A nanobody against V-type ATP synthase subunit F

The site on V-type ATP synthase subunit F from Actinomycetes posed a problem of covering a largely nonpolar surface. Its strands were rich in valine, and its helical edge carried phenylalanine, leucine and alanine, leaving few side chains for hydrogen bonding. All structures and binding changes here came from computational modelling, and none was measured.

Target sequence: MSRHGVVVALGEEERVQGFALAGVRVVPAQDGTSVLEAWRELAPDAVVVILTRKAAQALGTRVRDSAALTVVLPR

Starting nanobody: QVQLQESGGGLVQAGGSLRLSCAASGSISSYDLMGWYRQAPGKQREFVAISIGGKTNEAGSVKGRFTISRDNAKNTVYLQMNSLEPEDTAVYYCNVFVGNAAYWGQGTQVTVSA

Structure prediction before any mutation:
Amino acid sequence: MSRHGVVVALGEEERVQGFALAGVRVVPAQDGTSVLEAWRELAPDAVVVILTRKAAQALGTRVRDSAALTVVLPR
Amino acid sequence: QVQLQESGGGLVQAGGSLRLSCAASGSISSYDLMGWYRQAPGKQREFVAISIGGKTNEAGSVKGRFTISRDNAKNTVYLQMNSLEPEDTAVYYCNVFVGNAAYWGQGTQVTVSA
């Protein structure tokens, strides 16, 4: 059944918290360790992951291993 | 400020098609989120489709039937809805996320009769 899908935003809280008002699930992560942990626990129903630049830097090439579509914010 | 104008909703028989449009005023870049959500009576608003950073995706429940597209020159996002089912009946909302602020349209009603 699922079907549905969620859009997730992952990165520094001050950069991502506003996405909640746009219907996006926000996962705050302030440093590389937190980003990696959040990535490993990423919900299987995530279909799009919006990453801050720092979050994307912490993940490196790991973004290519996900089935979810990833988008890195330009700032 | 961003203003959104949705159009294209209506009443359609099952199996039919509709195309929704949402035009945004103001400065919108291709990296700003534009998307579609829907809400049926008594249910929570649910994700339908998103366009951001030159990429698009649709929810699994509508993938293959609904397609989002975007014309950045017109600041407009579209939702092509094919093979409509009564369960697709809902108010469809366009949204935009720009400059750490979310903007939502007023919604357009889609009703699919059996």

Numbering ran sequentially along each chain, not by an antibody scheme. Each candidate was built on the best design so far, the incumbent, and compared with it.

The first candidate carried N57→K in CDR2, where the asparagine had hydrogen-bonded to the target's V47 backbone and rested on V48. Once the edit was made, the binder was predicted to grip more tightly. The hydrogen bond went, as did the contact of binder I50 with target V48, but K57 lay across the target's V47, V48 and L69. Its long methylene chain probably suited that greasy patch. This became the incumbent.

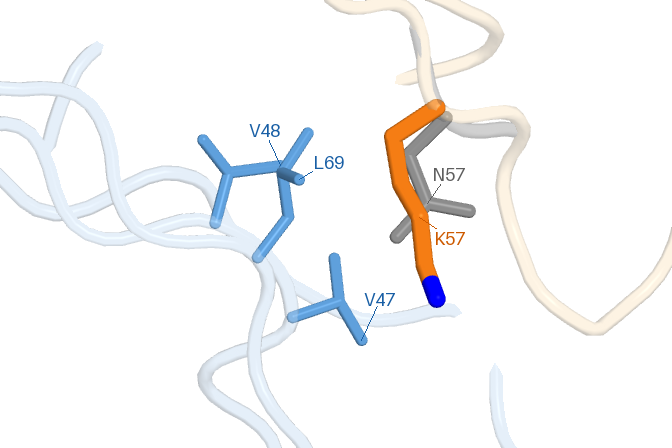
N57→K beside target V47, V48 and L69, with the old side chain gray, the new one orange and target residues blue. Only one of the repeated predictions is pictured each time, with dashes for its possible hydrogen bonds; some don't hold up in repeat predictions, and the text doesn't count them.

L33→W in CDR1 was paired with T56→W in CDR2. The leucine had rested on target F19, while the threonine only grazed target L69. The resulting binder was predicted to be much looser than the incumbent. No reliable pose emerged; either indole might have been too bulky.

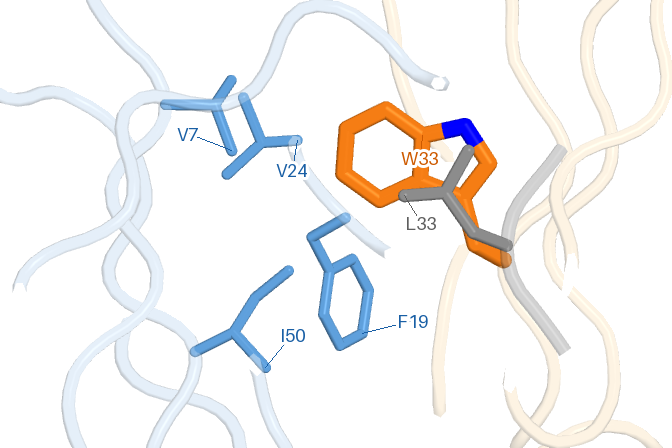
L33→W with target V7, F19, V24 and I50.

G53→P replaced a CDR2 glycine that brushed target V71. Grafting it onto the incumbent greatly loosened the modelled grip. The complex had no dependable arrangement, perhaps because proline forbade the backbone angles this loop needed.

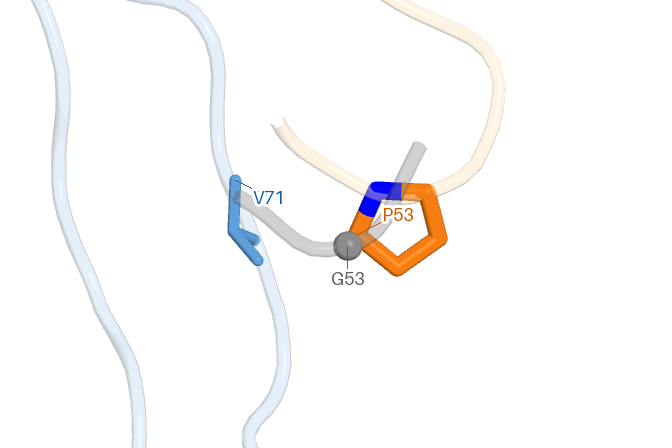
G53→P near target V71.

Next came L33→E, at the leucine lying against target F19. Predicted affinity was sharply lowered. No convincing pose was found, plausibly because burying a carboxylate among nonpolar side chains is costly.

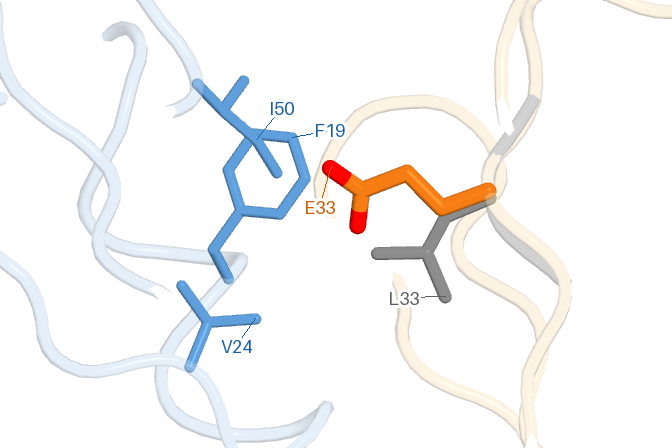
L33→E with target F19, V24 and I50, the variant laid onto the earlier design's pose.

L33→F was combined with F97→Y in CDR3. L33 had touched target F19, and F97 had covered target G18, F19 and A22. The change helped predicted binding. F33 kept F19 and also reached the target's V24 and I50, suggesting a better-filled hollow. Y97 kept its predecessor's partners, and binder Y37 gained a hydrogen bond to the target's A22 backbone. This comparison could not divide the credit, and both edits entered the incumbent.

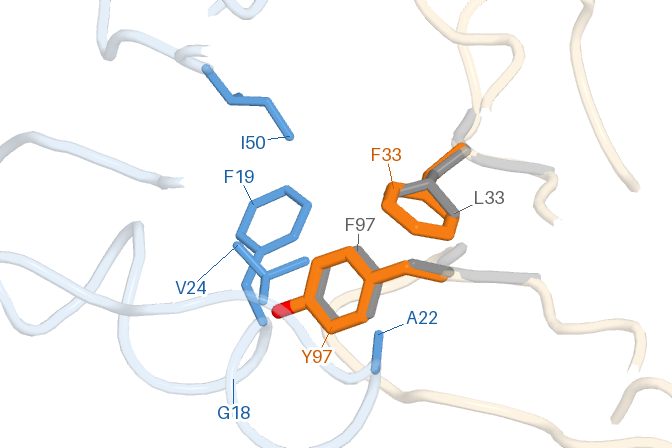
L33→F and F97→Y with target G18, F19, A22, V24 and I50.

Y97→F removed the hydroxyl from the ring over target G18, F19 and A22. With that edit made, the binder was expected to hold more loosely. Phenylalanine touched the same residues, so the contacts did not explain the loss, but the reversion showed that the tyrosine contributed. Y97 stayed.

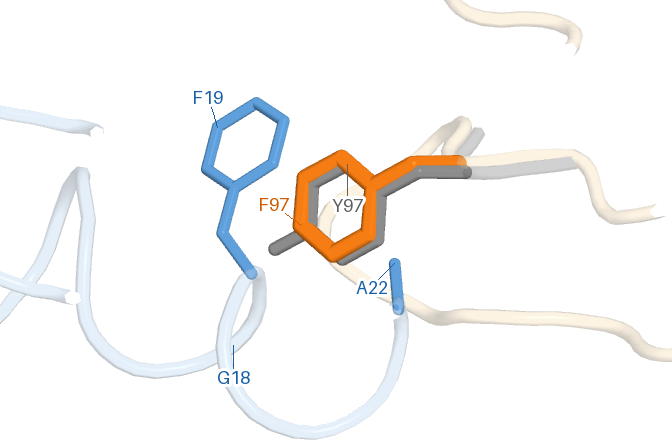
Y97→F against target G18, F19 and A22.

K55→I in CDR2 came with N95→Y in CDR3. K55 had leaned on target L69 and hydrogen-bonded to the T70 backbone, while N95 had bonded to the target's A22 backbone. This candidate was computed to be a far weaker binder. It had no trustworthy pose. Both edits removed a backbone partner, a possible cause that could not be pinned on either.

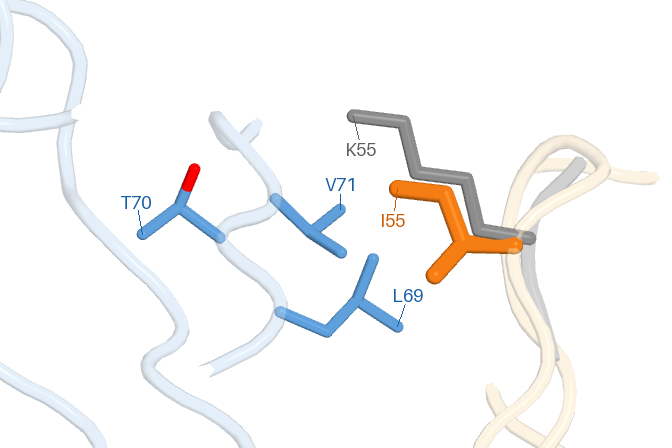
K55→I with target L69, T70 and V71, the variant laid onto the earlier design's pose.

I52→A in CDR2 accompanied A102→M in CDR3. I52 had sat against the target's I50 and V71, and A102 against its L21 and A22. Adding the pair badly weakened the predicted grip. The binder found no settled placement. A cavity at 52, crowding at 102, or both could have been responsible.

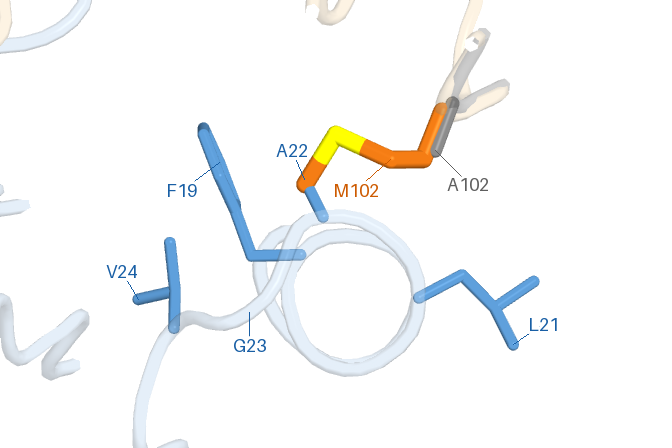
A102→M with target F19, L21, A22, G23 and V24, the variant laid onto the earlier design's pose.

G53→A put a methyl on the glycine skimming target V71. Modelled affinity was neither appreciably raised nor lowered. Alanine likewise only skimmed V71, so the position seemed to tolerate a small side chain without profiting from it. The incumbent kept glycine.

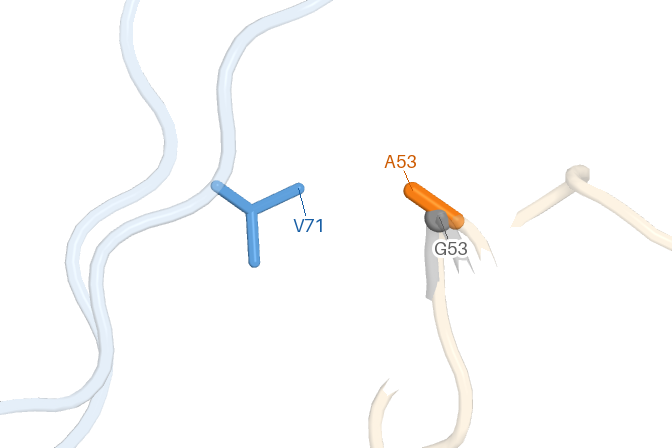
G53→A near target V71.

A59→V in CDR2 was joined by N100→L in CDR3. A59 had touched target H4, whereas N100 had no lasting target contact. The change severely hurt predicted binding. No pose was assured. Valine may have crowded H4, though the leucine's part was unknown.

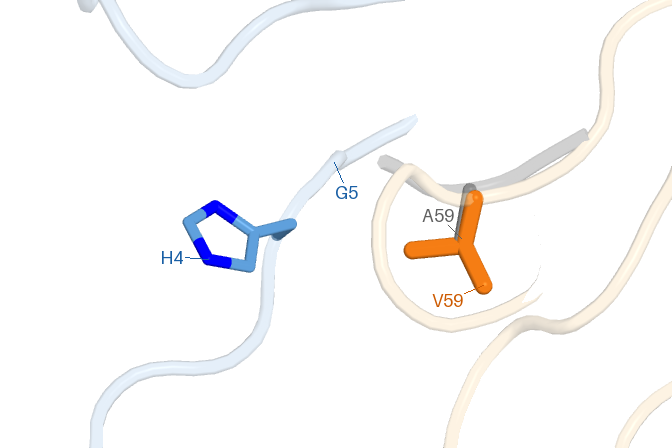
A59→V beside target H4 and G5.

Y97→W enlarged the ring over target G18, F19 and A22. Once it was in place, the binder was predicted to grip far more loosely. The model gave no reliable complex, and the indole was probably too broad for that spot on the helix.

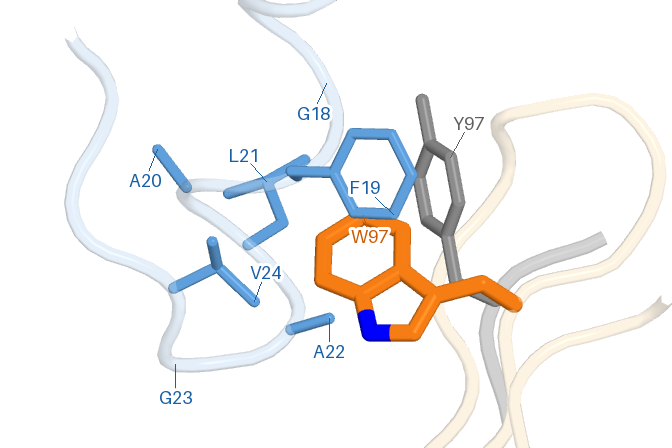
Y97→W with target G18 through V24, the variant laid onto the earlier design's pose.

N95→W replaced the amide bonded to the target's A22 backbone. The result was a much looser binder in the model. W95 pressed on target F19 and A22, binder Y37 also touched A22, and binder F33 shifted from target V24 toward V71 and L73. However, the N95 hydrogen bond was gone, along with that of Y37 to target G23 and the contact of binder I50 with target V7. The added bulk apparently unseated its neighbors.

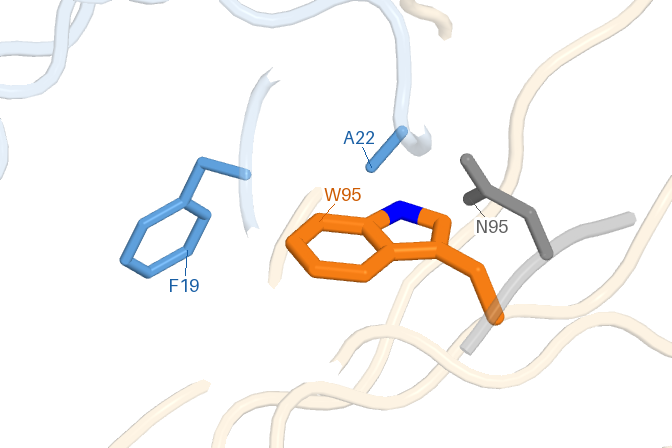
N95→W against target F19 and A22.

A59→R lengthened the side chain next to target H4. Grafting it on greatly loosened the computed grip. No credible pose remained, which suggested little room for a large, charged residue beside the histidine.

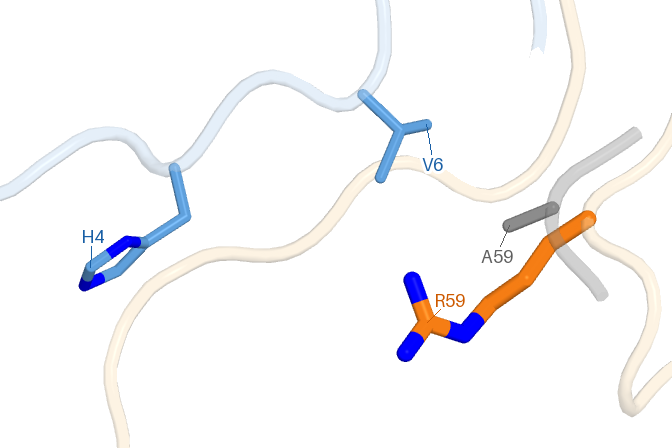
A59→R near target H4 and V6.

Y97→L exchanged the ring over target G18, F19 and A22 for an aliphatic branch. Predicted affinity fell steeply. Leucine touched the same residues, and binder I50, N95 and N100 picked up packing on target V48, A22 and G18, respectively. But binder Y37 lost its hydrogen bond and packing with target G23, and binder F47 lost its backbone bond to target H4. Tyrosine's particular shape and hydroxyl may have helped seat the wider interface.

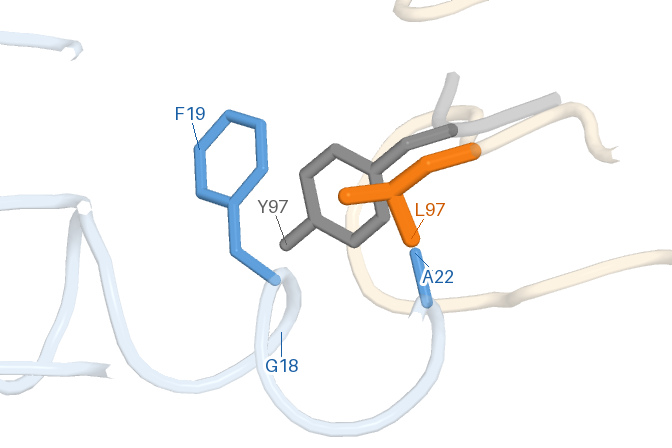
Y97→L against target G18, F19 and A22.

A59→N was made together with A102→I. The first alanine had touched target H4, and the second target L21 and A22. The change was very damaging to modelled binding. No firm pose appeared. Both edits enlarged a small contact residue, and either could have caused crowding.

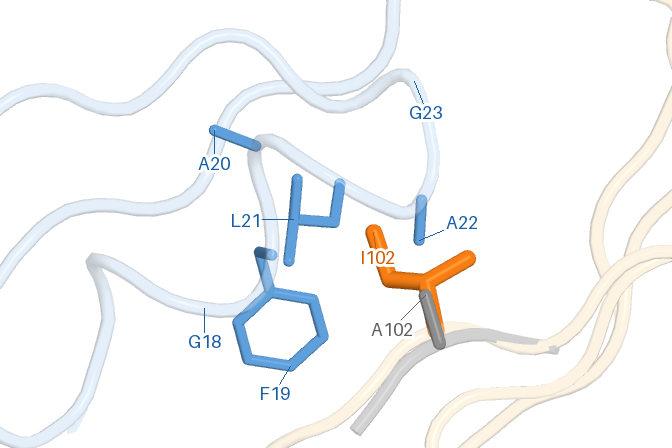
A102→I with target G18 through G23, the variant laid onto the earlier design's pose.

I50→M altered the binder's CDR2 isoleucine that rested on target V7. With the edit made, the binder was expected to hold far less tightly. Its placement was uncertain. Methionine is also nonpolar, so the loss of isoleucine's compact, branched shape was a likelier cause than polarity.

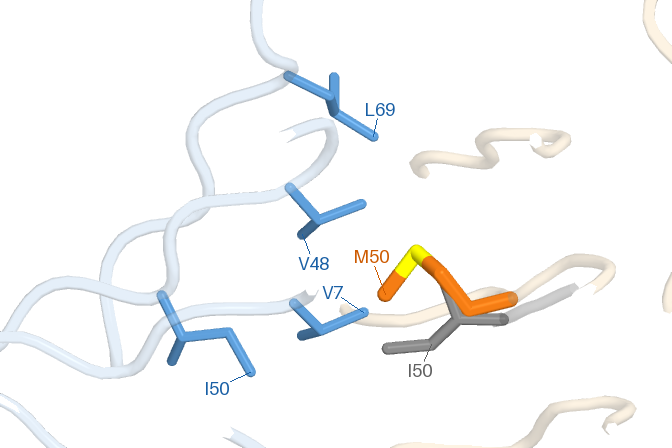
Binder I50→M with target V7, V48, I50 and L69.

G99→D changed a CDR3 glycine with no persistent target contact. The resulting binder was predicted to be tighter than the incumbent. D99 made no persistent contact either, and binder E46 lost a hydrogen bond to target H4, so the contacts did not account for the gain. An effect on loop shape or overall charge was conceivable. This became the incumbent.

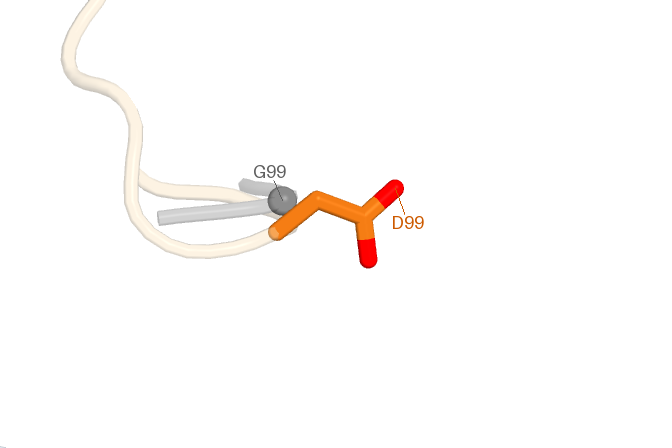
G99→D, with no target residue close enough to be drawn.

F33→R replaced the ring nestled among the target's F19, V24 and I50. Grafting it onto the incumbent loosened the predicted grip drastically. The binder took a different pose, with R33 merely grazing target P44, A46, V47 and A67. The nonpolar hollow seemed no more hospitable to a positive charge than to a negative one.

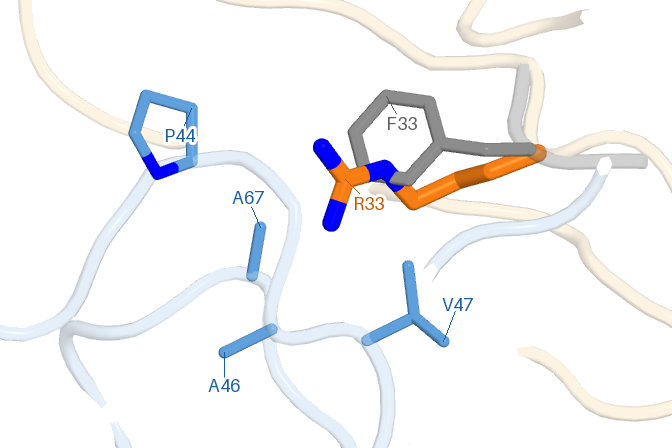
F33→R with target P44, A46, V47 and A67, the old binder laid onto the new pose.

I50→M was evaluated on the incumbent containing D99, with binder I50 still resting on target V7. Computed affinity was again greatly lowered. Once more there was no dependable pose, consistent with a need for the branched side chain.

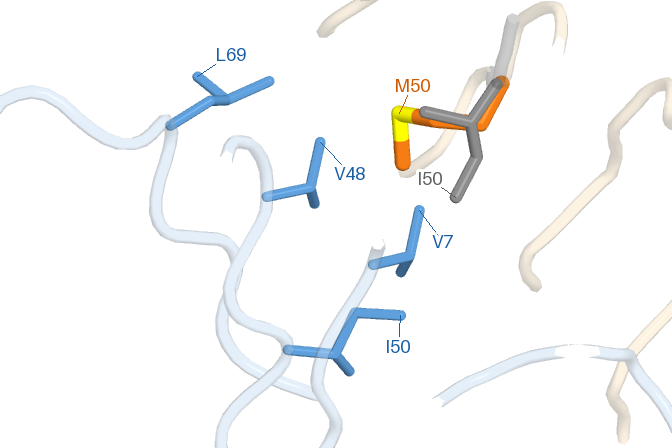
Binder I50→M among target V7, V48, I50 and L69.

The best design overall carried L33→F, N57→K, F97→Y and G99→D. It was predicted to bind far better than the starting nanobody, with a confidently modelled interface.

Final sequence: QVQLQESGGGLVQAGGSLRLSCAASGSISSYDFMGWYRQAPGKQREFVAISIGGKTKEAGSVKGRFTISRDNAKNTVYLQMNSLEPEDTAVYYCNVYVDNAAYWGQGTQVTVSA

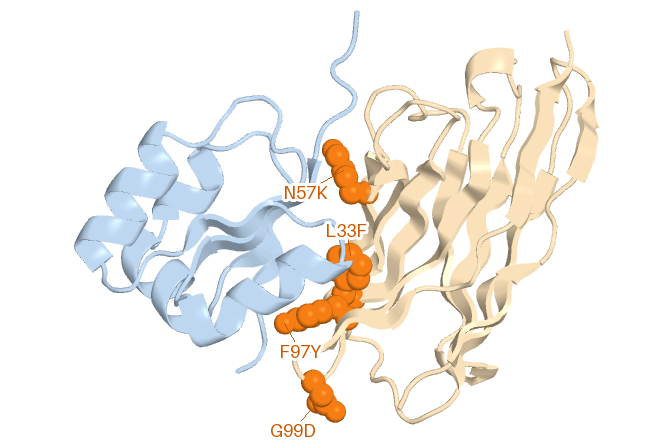
The whole final complex, target pale blue and binder pale orange, with side chains that differ from the start as orange spheres.

The predictions favored closely fitted nonpolar packing, supported by hydrogen bonds to the target's backbone. On the helical side, that meant phenylalanine at binder position 33 against target F19, V24 and I50, and tyrosine at 97, in preference to phenylalanine, leucine or tryptophan, over target G18, F19 and A22. Binder Y37, N95 and W104 bonded to the target backbone from L21 to G23. Along the strands, binder F47 and I50 covered target V7, binder I52 met target I50 and V71, and lysines at 55 and 57 lay on target L69. Binder A59 and its neighbors held the target's H4 loop. Aspartate was favored at 99, for no evident reason.

The predictions argued against charge at binder position 33, methionine at 50, proline at 53, arginine at 59 and tryptophan at 95. Keeping I52, K55 and a small residue at 102 looked prudent, although those were changed only in pairs. Extra bulk was generally disfavored, and new packing did not appear to repay the disruption of several backbone hydrogen bonds.